# Mutating a nanobody against a PTS sugar transporter

The surface covered by this nanobody combined helices, a stretch of β-strand and neighbouring loops of a PTS sugar transporter from Arcanobacterium, possibly one domain of the protein. All structures and binding effects described here were computed, not measured.

Target: MRITEEVAAERPHLQAEEVVAACGGITNIRRIDGSISRITLFLFDMTLVDVLRLRQMGIYSVVIQKESVQLIIGPEAETLLYKIAEKFGNPEEKF

Starting nanobody: QVQLVESGGGLVQAGDSLRLSCAASGRTFSRYDMGWFRQALGKEREFVAVITWRDGDTYYTDSVKGRFTISRDNAKNTVYLQMNSLKPEDTAVYYCARREWVLESSRRRLTNKYYWGQGTQVTVSS

This is the structural model for those sequences.
């Protein structure tokens, strides 16, 4: 059985790898903060942000700040943060 | 506690090759990204290369692409930097780094944390 999206067009299915790539890749990211409706990626080199690519993914609002880019993506923001952490994060280990 | 010990630096001529090694001890496991940074005299420390733990993907700064190769041997807990076609501009102290992504679930924050080695000098004469 495959889970399919029946949500309105305003809820994009964002891929963690594509969002990270549009922000200059994993090596360009210093920190990611999440909230209910947005994620904020703090970057080493702001010139690597591909705003057009982010908008093509369906991200309706992209806010450029001095050392960060905010992606206002609605209720899936926390899910995207966790997908990024799952793909790139280090799991805890038992000893 | 993490300890990273670099070796393999030295004085070479332009066009030569060197292989740097970084032995990791303590709590370093195959489940951490490993990388190399360098710092030339009077300049800021700059990214050189990283190899990810999950997929083994590699990323390089533009000035070393095609010349440098990062690799890892998880059985020996060691990361390597093969440096070919060295140029005087590659002269720097090279630092091994362990990069850890930390998810702070109570704060919904994913952050980088770096652990550094002591560095090894690479000098390339013309």
């Amino acid at each position: 059985m495959r889970i399919t999206e029946e949500v309105a067009a305003e809820r994009p299915h964002l891929q963690a790898e594509e969002v990270v790539a549009a922000c200059g890749g994993i090596t360009n990211i210093r920190r990611i903060d999440g909230s209910i409706s947005r994620i904020t990626l703090f970057l080493f080199d702001m010139t690597l942000v591909d705003v057009l690519r982010l908008r093509q993914m369906g991200i309706y609002s992209v806010v450029i700040q001095k050392e960060s880019v905010q992606l206002i993506i609605g209720p899936e923001a926390e899910t995207l943060l966790y997908k990024i952490a799952e793909k790139f994060g280090n799991p805890e280990e038992k000893f | 506690q993490v300890q990273l010990v670099e070796s393999g630096g030295g004085l070479v001529q332009a066009g030569d090759s060197l292989r740097l090694s970084c032995a990791a001890s303590g709590r370093t496991f195959s489940r951490y990204d490993m990388g190399w940074f360098r710092q030339a005299l009077g300049k800021e420390r700059e990214f050189v290369a990283v190899i990810t733990w999950r997929d083994g993907d590699t990323y390089y700064t533009d000035s070393v692409k095609g010349r440098f190769t990062i690799s890892r041997d998880n059985a020996k807990n060691t990361v390597y930097l093969q440096m070919n076609s060295l140029k005087p501009e590659d002269t720097a102290v090279y630092y091994c780094a362990r990069r850890e992504w930390v998810l702070e679930s109570s704060r919904r924050r994913l952050t980088n944390k770096y652990y550094w080695g002591q560095g090894t000098q690479v000098t390339v004469s013309s």

Numbering runs sequentially along each chain, without an antibody scheme. Mutations always refer to the binder, and each mutant was compared with the baseline, the best design up to that point.

## Tyr32→Leu/Arg99→Val/Trp101→Asn

The starting design could not be placed reliably, so the contacts of Tyr32 in CDR1 and of Arg99 and Trp101 in CDR3 were unknown. Replacing all three was predicted to be harmful. The mutant's placement was also uncertain, leaving no structural explanation.

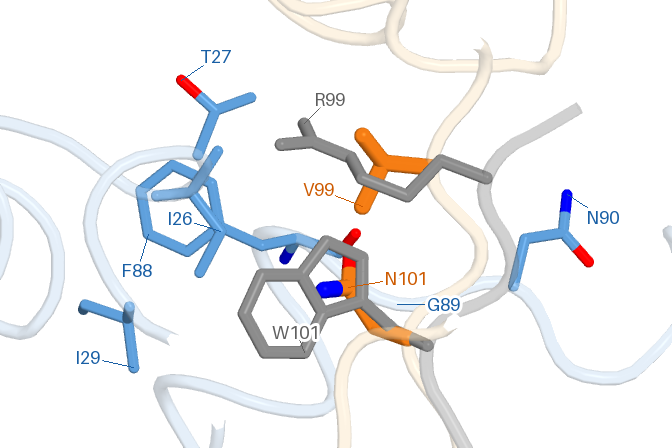
Trp101→Asn and Arg99→Val near target Ile26, Thr27 and Ile29, with old side chains gray, new ones orange and target residues blue. In every panel, a dashed line is a polar contact in that particular model; some don't hold up in repeat predictions, and the text doesn't count them.

## Trp53→Asn

Trp53 in CDR2, also without known partners, became a small polar residue. Predicted affinity was lower. The pose remained unresolved, and the starting design stayed the baseline.

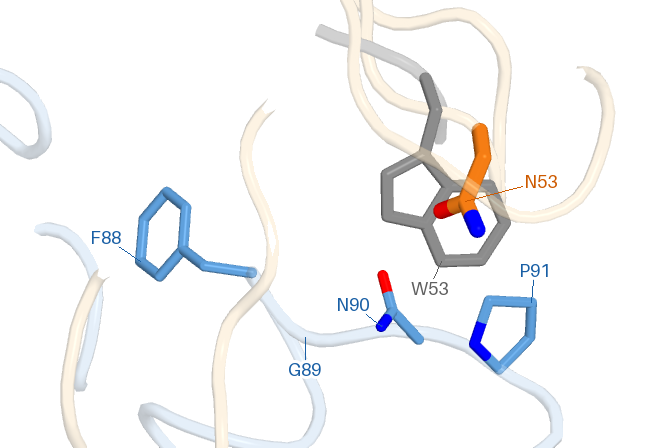
Trp53→Asn near target Phe88, Gly89, Asn90 and Pro91.

## Tyr59→Phe/Leu103→Phe

Neither Tyr59 in CDR2 nor Leu103 in CDR3 had assignable contacts. Making both phenylalanine was predicted to strengthen binding, and this mutant became the baseline. A credible pose emerged, with Phe103 against the target's helical Leu81 and Tyr82 and Phe59 lacking a consistent partner. An aromatic ring plausibly suited that hydrophobic patch, although neither mutation was tested alone.

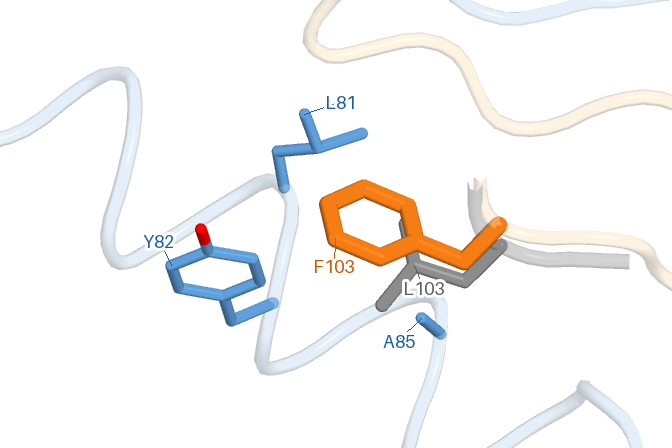
Leu103→Phe beside target Leu81, Tyr82 and Ala85.

## Tyr114→Asp

Tyr114 in CDR3 only grazed target Phe44. With aspartate there, predicted affinity was much higher, and the mutation was kept. Asp114 made no lasting contact, but the pose shifted: binder Phe29 met target Asn90, and binder Arg31 left target Pro91 to hydrogen-bond with the backbone of target Glu86 and Gly89. The benefit therefore appeared indirect.

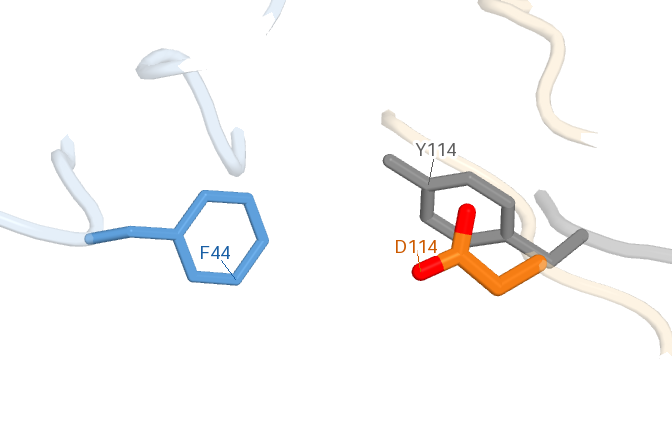
Tyr114→Asp near target Phe44.

## Arg107→Thr/Leu110→Phe

In CDR3, Arg107 had no regular partner, while Leu110 lay against target Ile32 and shared a backbone hydrogen bond with it. The double mutation was predicted to be very harmful. Phe110 kept that bond and reached further, to target Ile26, Ile84, Ala85, Phe88 and Gly89, and Thr107 stayed unengaged. Binder Trp101, however, lost its hydrogen bond to the target Ile29 backbone. That may have contributed, but blame could not be divided between the mutations.

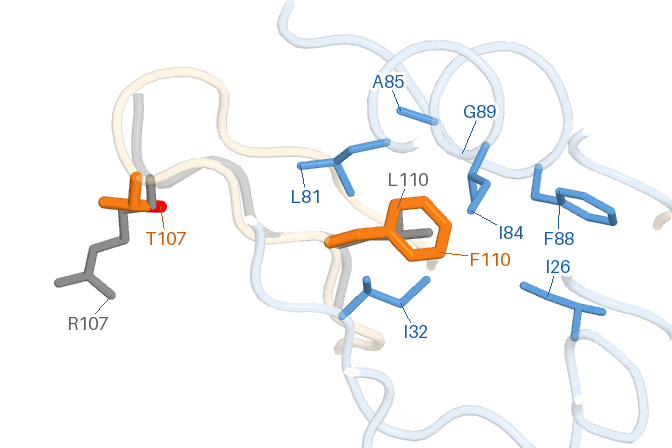
Leu110→Phe and Arg107→Thr, with target Ile26, Ile32, Ile84, Ala85 and Phe88.

## Thr52→Ser

Thr52 in CDR2 made no persistent contact. Removing its methyl group was predicted to weaken binding greatly. Serine found no partner either, so the contacts did not explain the loss.

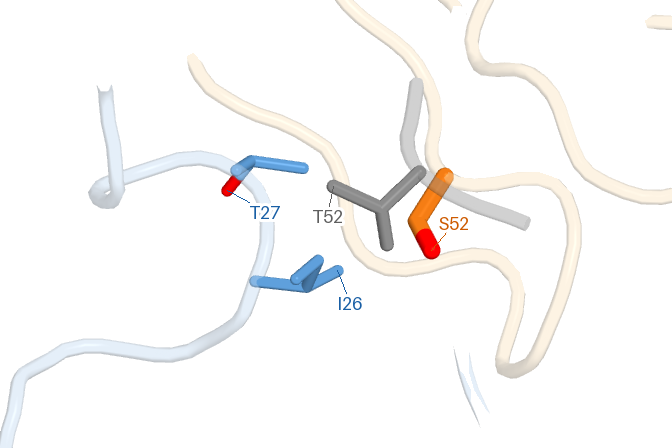
Thr52→Ser near target Ile26 and Thr27, with the old binder laid onto the new pose.

## Arg108→Val

Arg108 in CDR3 formed a salt bridge with target Glu78, touched target Gly34 and Leu81, and paired its backbone with Gly34. Predicted affinity was far lower with valine, and the binder could no longer be placed reliably. A short, neutral side chain cannot replace that salt bridge, which probably helped anchor the loop.

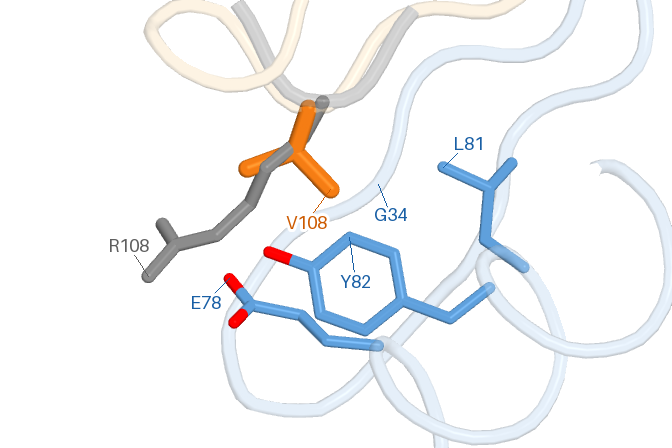
Arg108→Val near target Gly34, Glu78, Leu81 and Tyr82.

## Phe59→Ile/Leu110→Phe/Asn112→Pro

Phe59 had no steady partner, while Leu110 and CDR3 neighbour Asn112 formed backbone hydrogen bonds with target Ile32 and Arg30, respectively. Together, the mutations were predicted to be harmful. Ile59 remained unengaged and Phe110 again spread across the hydrophobic surface, but Pro112 lost the bond to Arg30. Proline has no backbone NH and restricts the chain, so it may have disrupted pairing with the target strand.

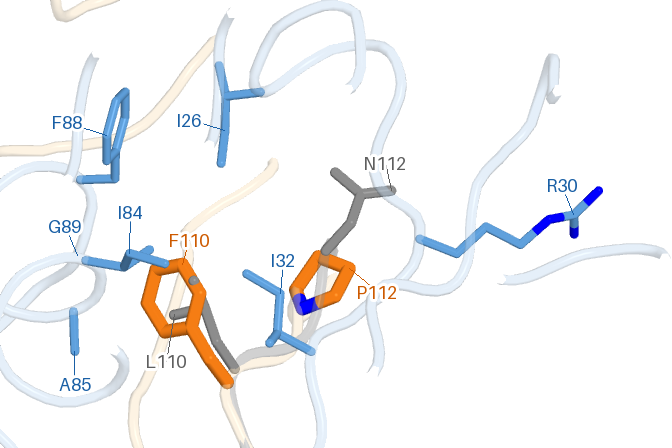
Leu110→Phe and Asn112→Pro, with target Arg30, Ile32, Ile84 and Phe88.

## Thr52→Ser/Phe59→Ile/Leu110→Phe

Thr52 and Phe59 still lacked consistent contacts, and Leu110 rested on target Ile32. Predicted affinity was higher for the triple mutant, which became the baseline. Ser52 now touched target Thr27, Ile59 met target Thr27 and Asn28, and binder framework residues Phe37 and Phe47 reached target Phe44. Phe110 covered target Ile32, Ile84, Ala85, Phe88 and Gly89.

Each mutation had already appeared in an unsuccessful mutant. Perhaps the smaller CDR2 side chains together let that face settle closer, but no single mutation could take the credit.

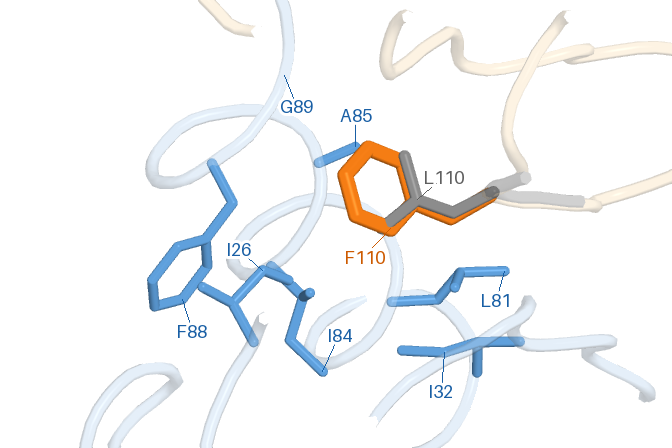
Leu110→Phe among target Ile32, Ile84, Ala85, Phe88 and Gly89.

## Ile59→Leu

Ile59 lay against target Thr27 and Asn28. Its isomer leucine was predicted to weaken binding. Leu59 kept both partners and added target Phe44, but binder Val50 lost Phe44 and binder Ser52 lost Thr27. Moving the branch point apparently gained contact at the neighbours' expense.

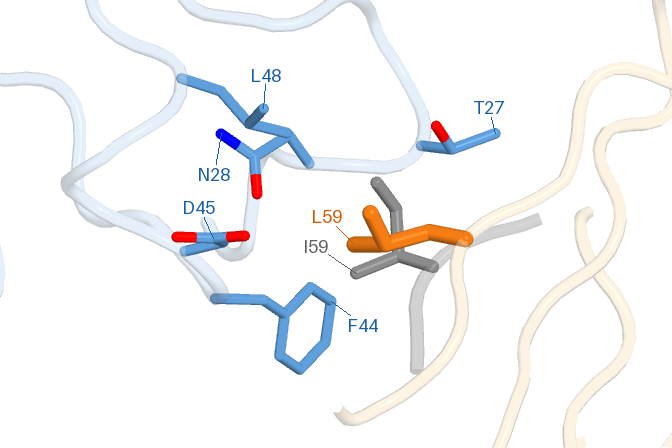
Ile59→Leu beside target Thr27, Asn28 and Phe44.

## Trp53→Phe/Arg99→Lys/Phe103→Ser

Trp53 had no stable contact, Arg99 hydrogen-bonded to the target Ile29 backbone and touched target Phe44, and Phe103 covered target Leu81, Tyr82 and Ala85. This combination was predicted to be strongly harmful. The binder adopted a different pose, with Lys99 bridging to target Glu78, Ser103 pairing its backbone with target Ile32, and Phe53 unengaged. Losing both the aromatic packing and the arginine's hydrogen bond may have undone the earlier arrangement.

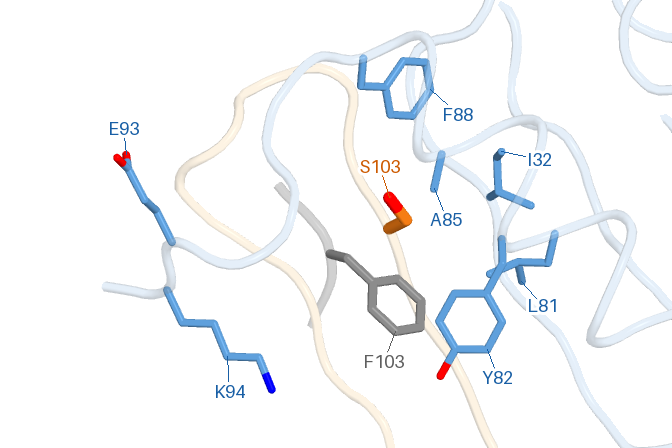
Phe103→Ser, with target Ile32, Leu81, Tyr82 and Ala85.

## Asp114→Tyr

Asp114, which had no lasting partner, reverted to the starting residue. The reversal was predicted to be helpful and was carried forward. Tyr114 merely brushed target Phe44, but binder Arg99 gained hydrogen bonds to the backbone of target Ile26 and Thr27, and binder Trp53 reached target Pro91. Binder Arg31 released target Gly89 and Asn90. Since the opposite swap had helped earlier, position 114 seemed to act indirectly, in a way that depended on the surrounding sequence.

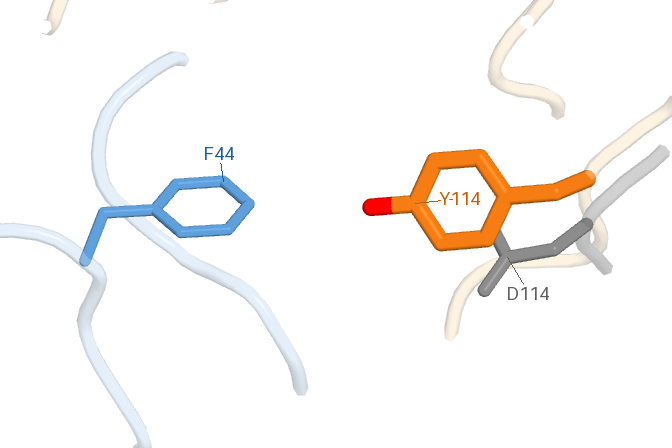
Asp114→Tyr near target Phe44.

## Asn112→Tyr

Asn112 now made only glancing contact with target Ile29 and Arg30. Tyrosine was predicted to weaken binding sharply. Its ring lay against Arg30, but binder Trp101 lost contact with that residue, binder Arg99 stopped packing against target Thr27, and binder Trp53 left target Pro91. The bulky ring probably displaced more valuable contacts.

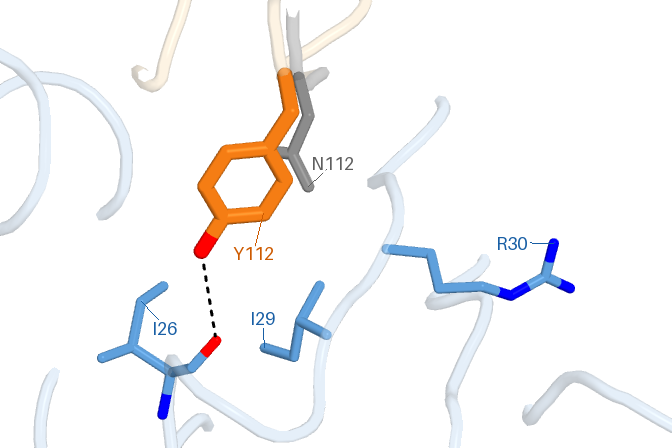
Asn112→Tyr beside target Ile26, Ile29 and Arg30.

## Arg99→Glu

Arg99 hydrogen-bonded to the backbone of target Ile26, Thr27 and Ile29. Reversing its charge left predicted affinity much lower, and no dependable pose remained. Arginine can donate hydrogen bonds to several carbonyl oxygens at once, whereas glutamate would likely repel them.

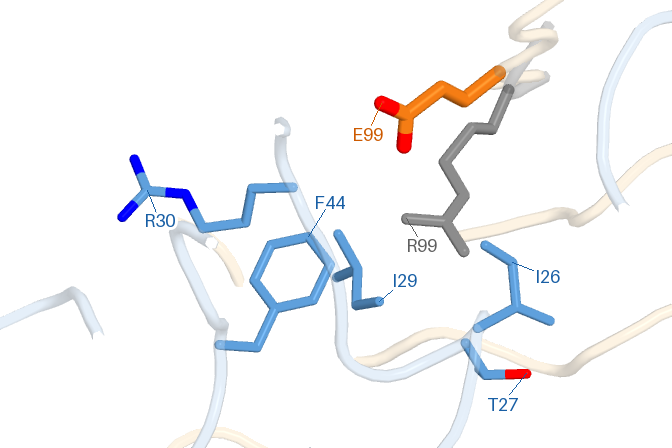
Arg99→Glu near target Ile26, Thr27 and Ile29, with the mutant laid onto the earlier design's pose.

## Ser52→Thr

Ser52 sat against target Thr27. Restoring threonine was predicted to be very harmful. Thr52 still touched Thr27, but binder Val50 lost target Thr27 and Phe44, and binder Trp53 lost target Pro91. A new salt bridge from binder Arg27 to target Glu93 did not compensate. The methyl group may have crowded CDR2 in this setting, although threonine had been favored before the changes at positions 59, 110 and 114.

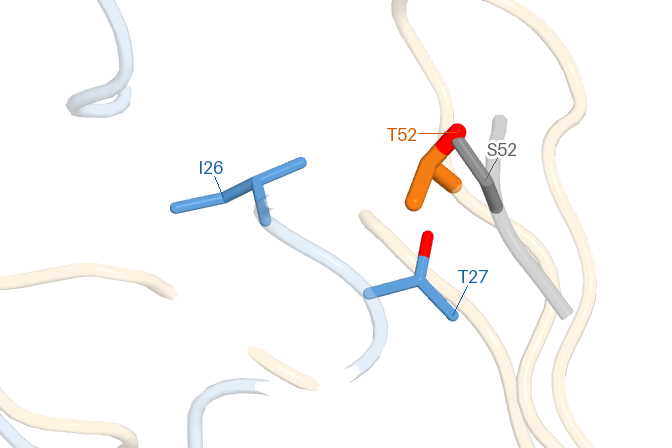
Ser52→Thr beside target Ile26 and Thr27.

## Val50→Gly/Arg99→Ile/Arg109→Asn

Val50 in CDR2 touched target Thr27 and Phe44, and Arg99 held the backbone around target Thr27. Arg109 in CDR3 formed a salt bridge with target Asp33 while lying close to the like-charged target Arg31. Predicted affinity fell steeply with the three mutations. Gly50 lost its contacts, Ile99 only skimmed target Asn90, and Asn109 touched Asp33 without a salt bridge. Any relief of charge repulsion was presumably outweighed by these losses.

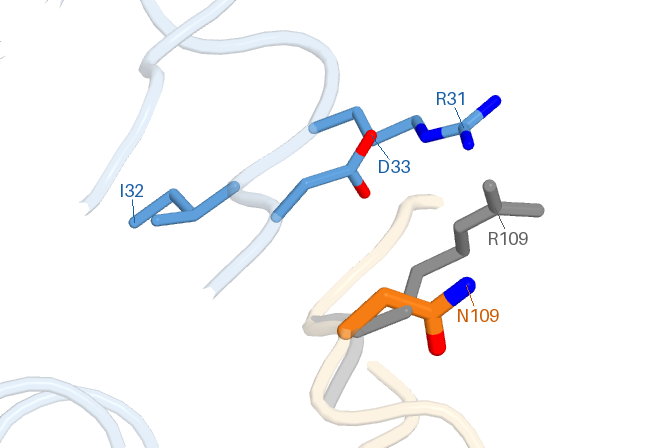
Arg109→Asn beside target Arg31, Ile32 and Asp33.

## What this target wants from a binder

The best design carried Thr52→Ser/Tyr59→Ile/Leu103→Phe/Leu110→Phe. It had a confidently modelled interface and far higher predicted affinity than the start.

Final nanobody: QVQLVESGGGLVQAGDSLRLSCAASGRTFSRYDMGWFRQALGKEREFVAVISWRDGDTIYTDSVKGRFTISRDNAKNTVYLQMNSLKPEDTAVYYCARREWVFESSRRRFTNKYYWGQGTQVTVSS

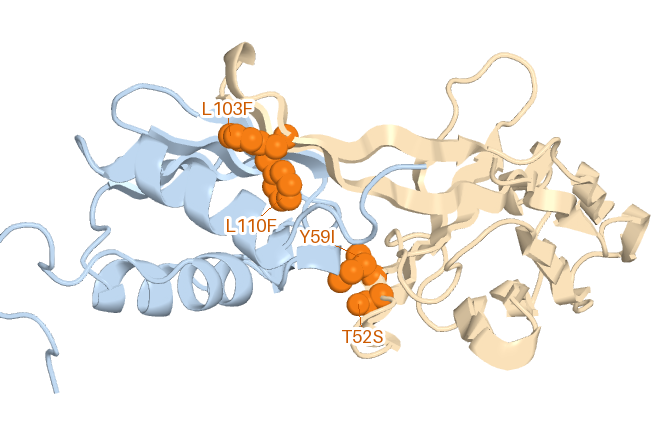
The final complex, with the target pale blue, the binder pale orange and side chains that differ from the start as orange spheres.

The predictions favored a CDR3 that paired its backbone with the target strand at Ile32 and Gly34. Binder Arg99 supplied hydrogen bonds to the backbone of target Ile26, Thr27 and Ile29, and binder Arg108 formed a salt bridge with target Glu78. Replacing either arginine alone was very costly. Binder Arg109 added a salt bridge with target Asp33.

Aromatic residues covered the hydrophobic surface: binder Phe103 on target Leu81, Tyr82 and Ala85, binder Phe110 between target Ile32 and Phe88, and binder Trp101 on target Ile26 and Ile29. None of these was tested in isolation. Around target Thr27, the favored CDR2 residues were compact, with serine at 52 and isoleucine at 59 alongside Val50.

The predictions argued against removing the anchoring arginines, placing a bulky ring or probably proline at 112, and gaining a contact by displacing its neighbours. Preferences at 52 and 114 reversed as the sequence changed, so those choices were favored only in combination with the rest of the design.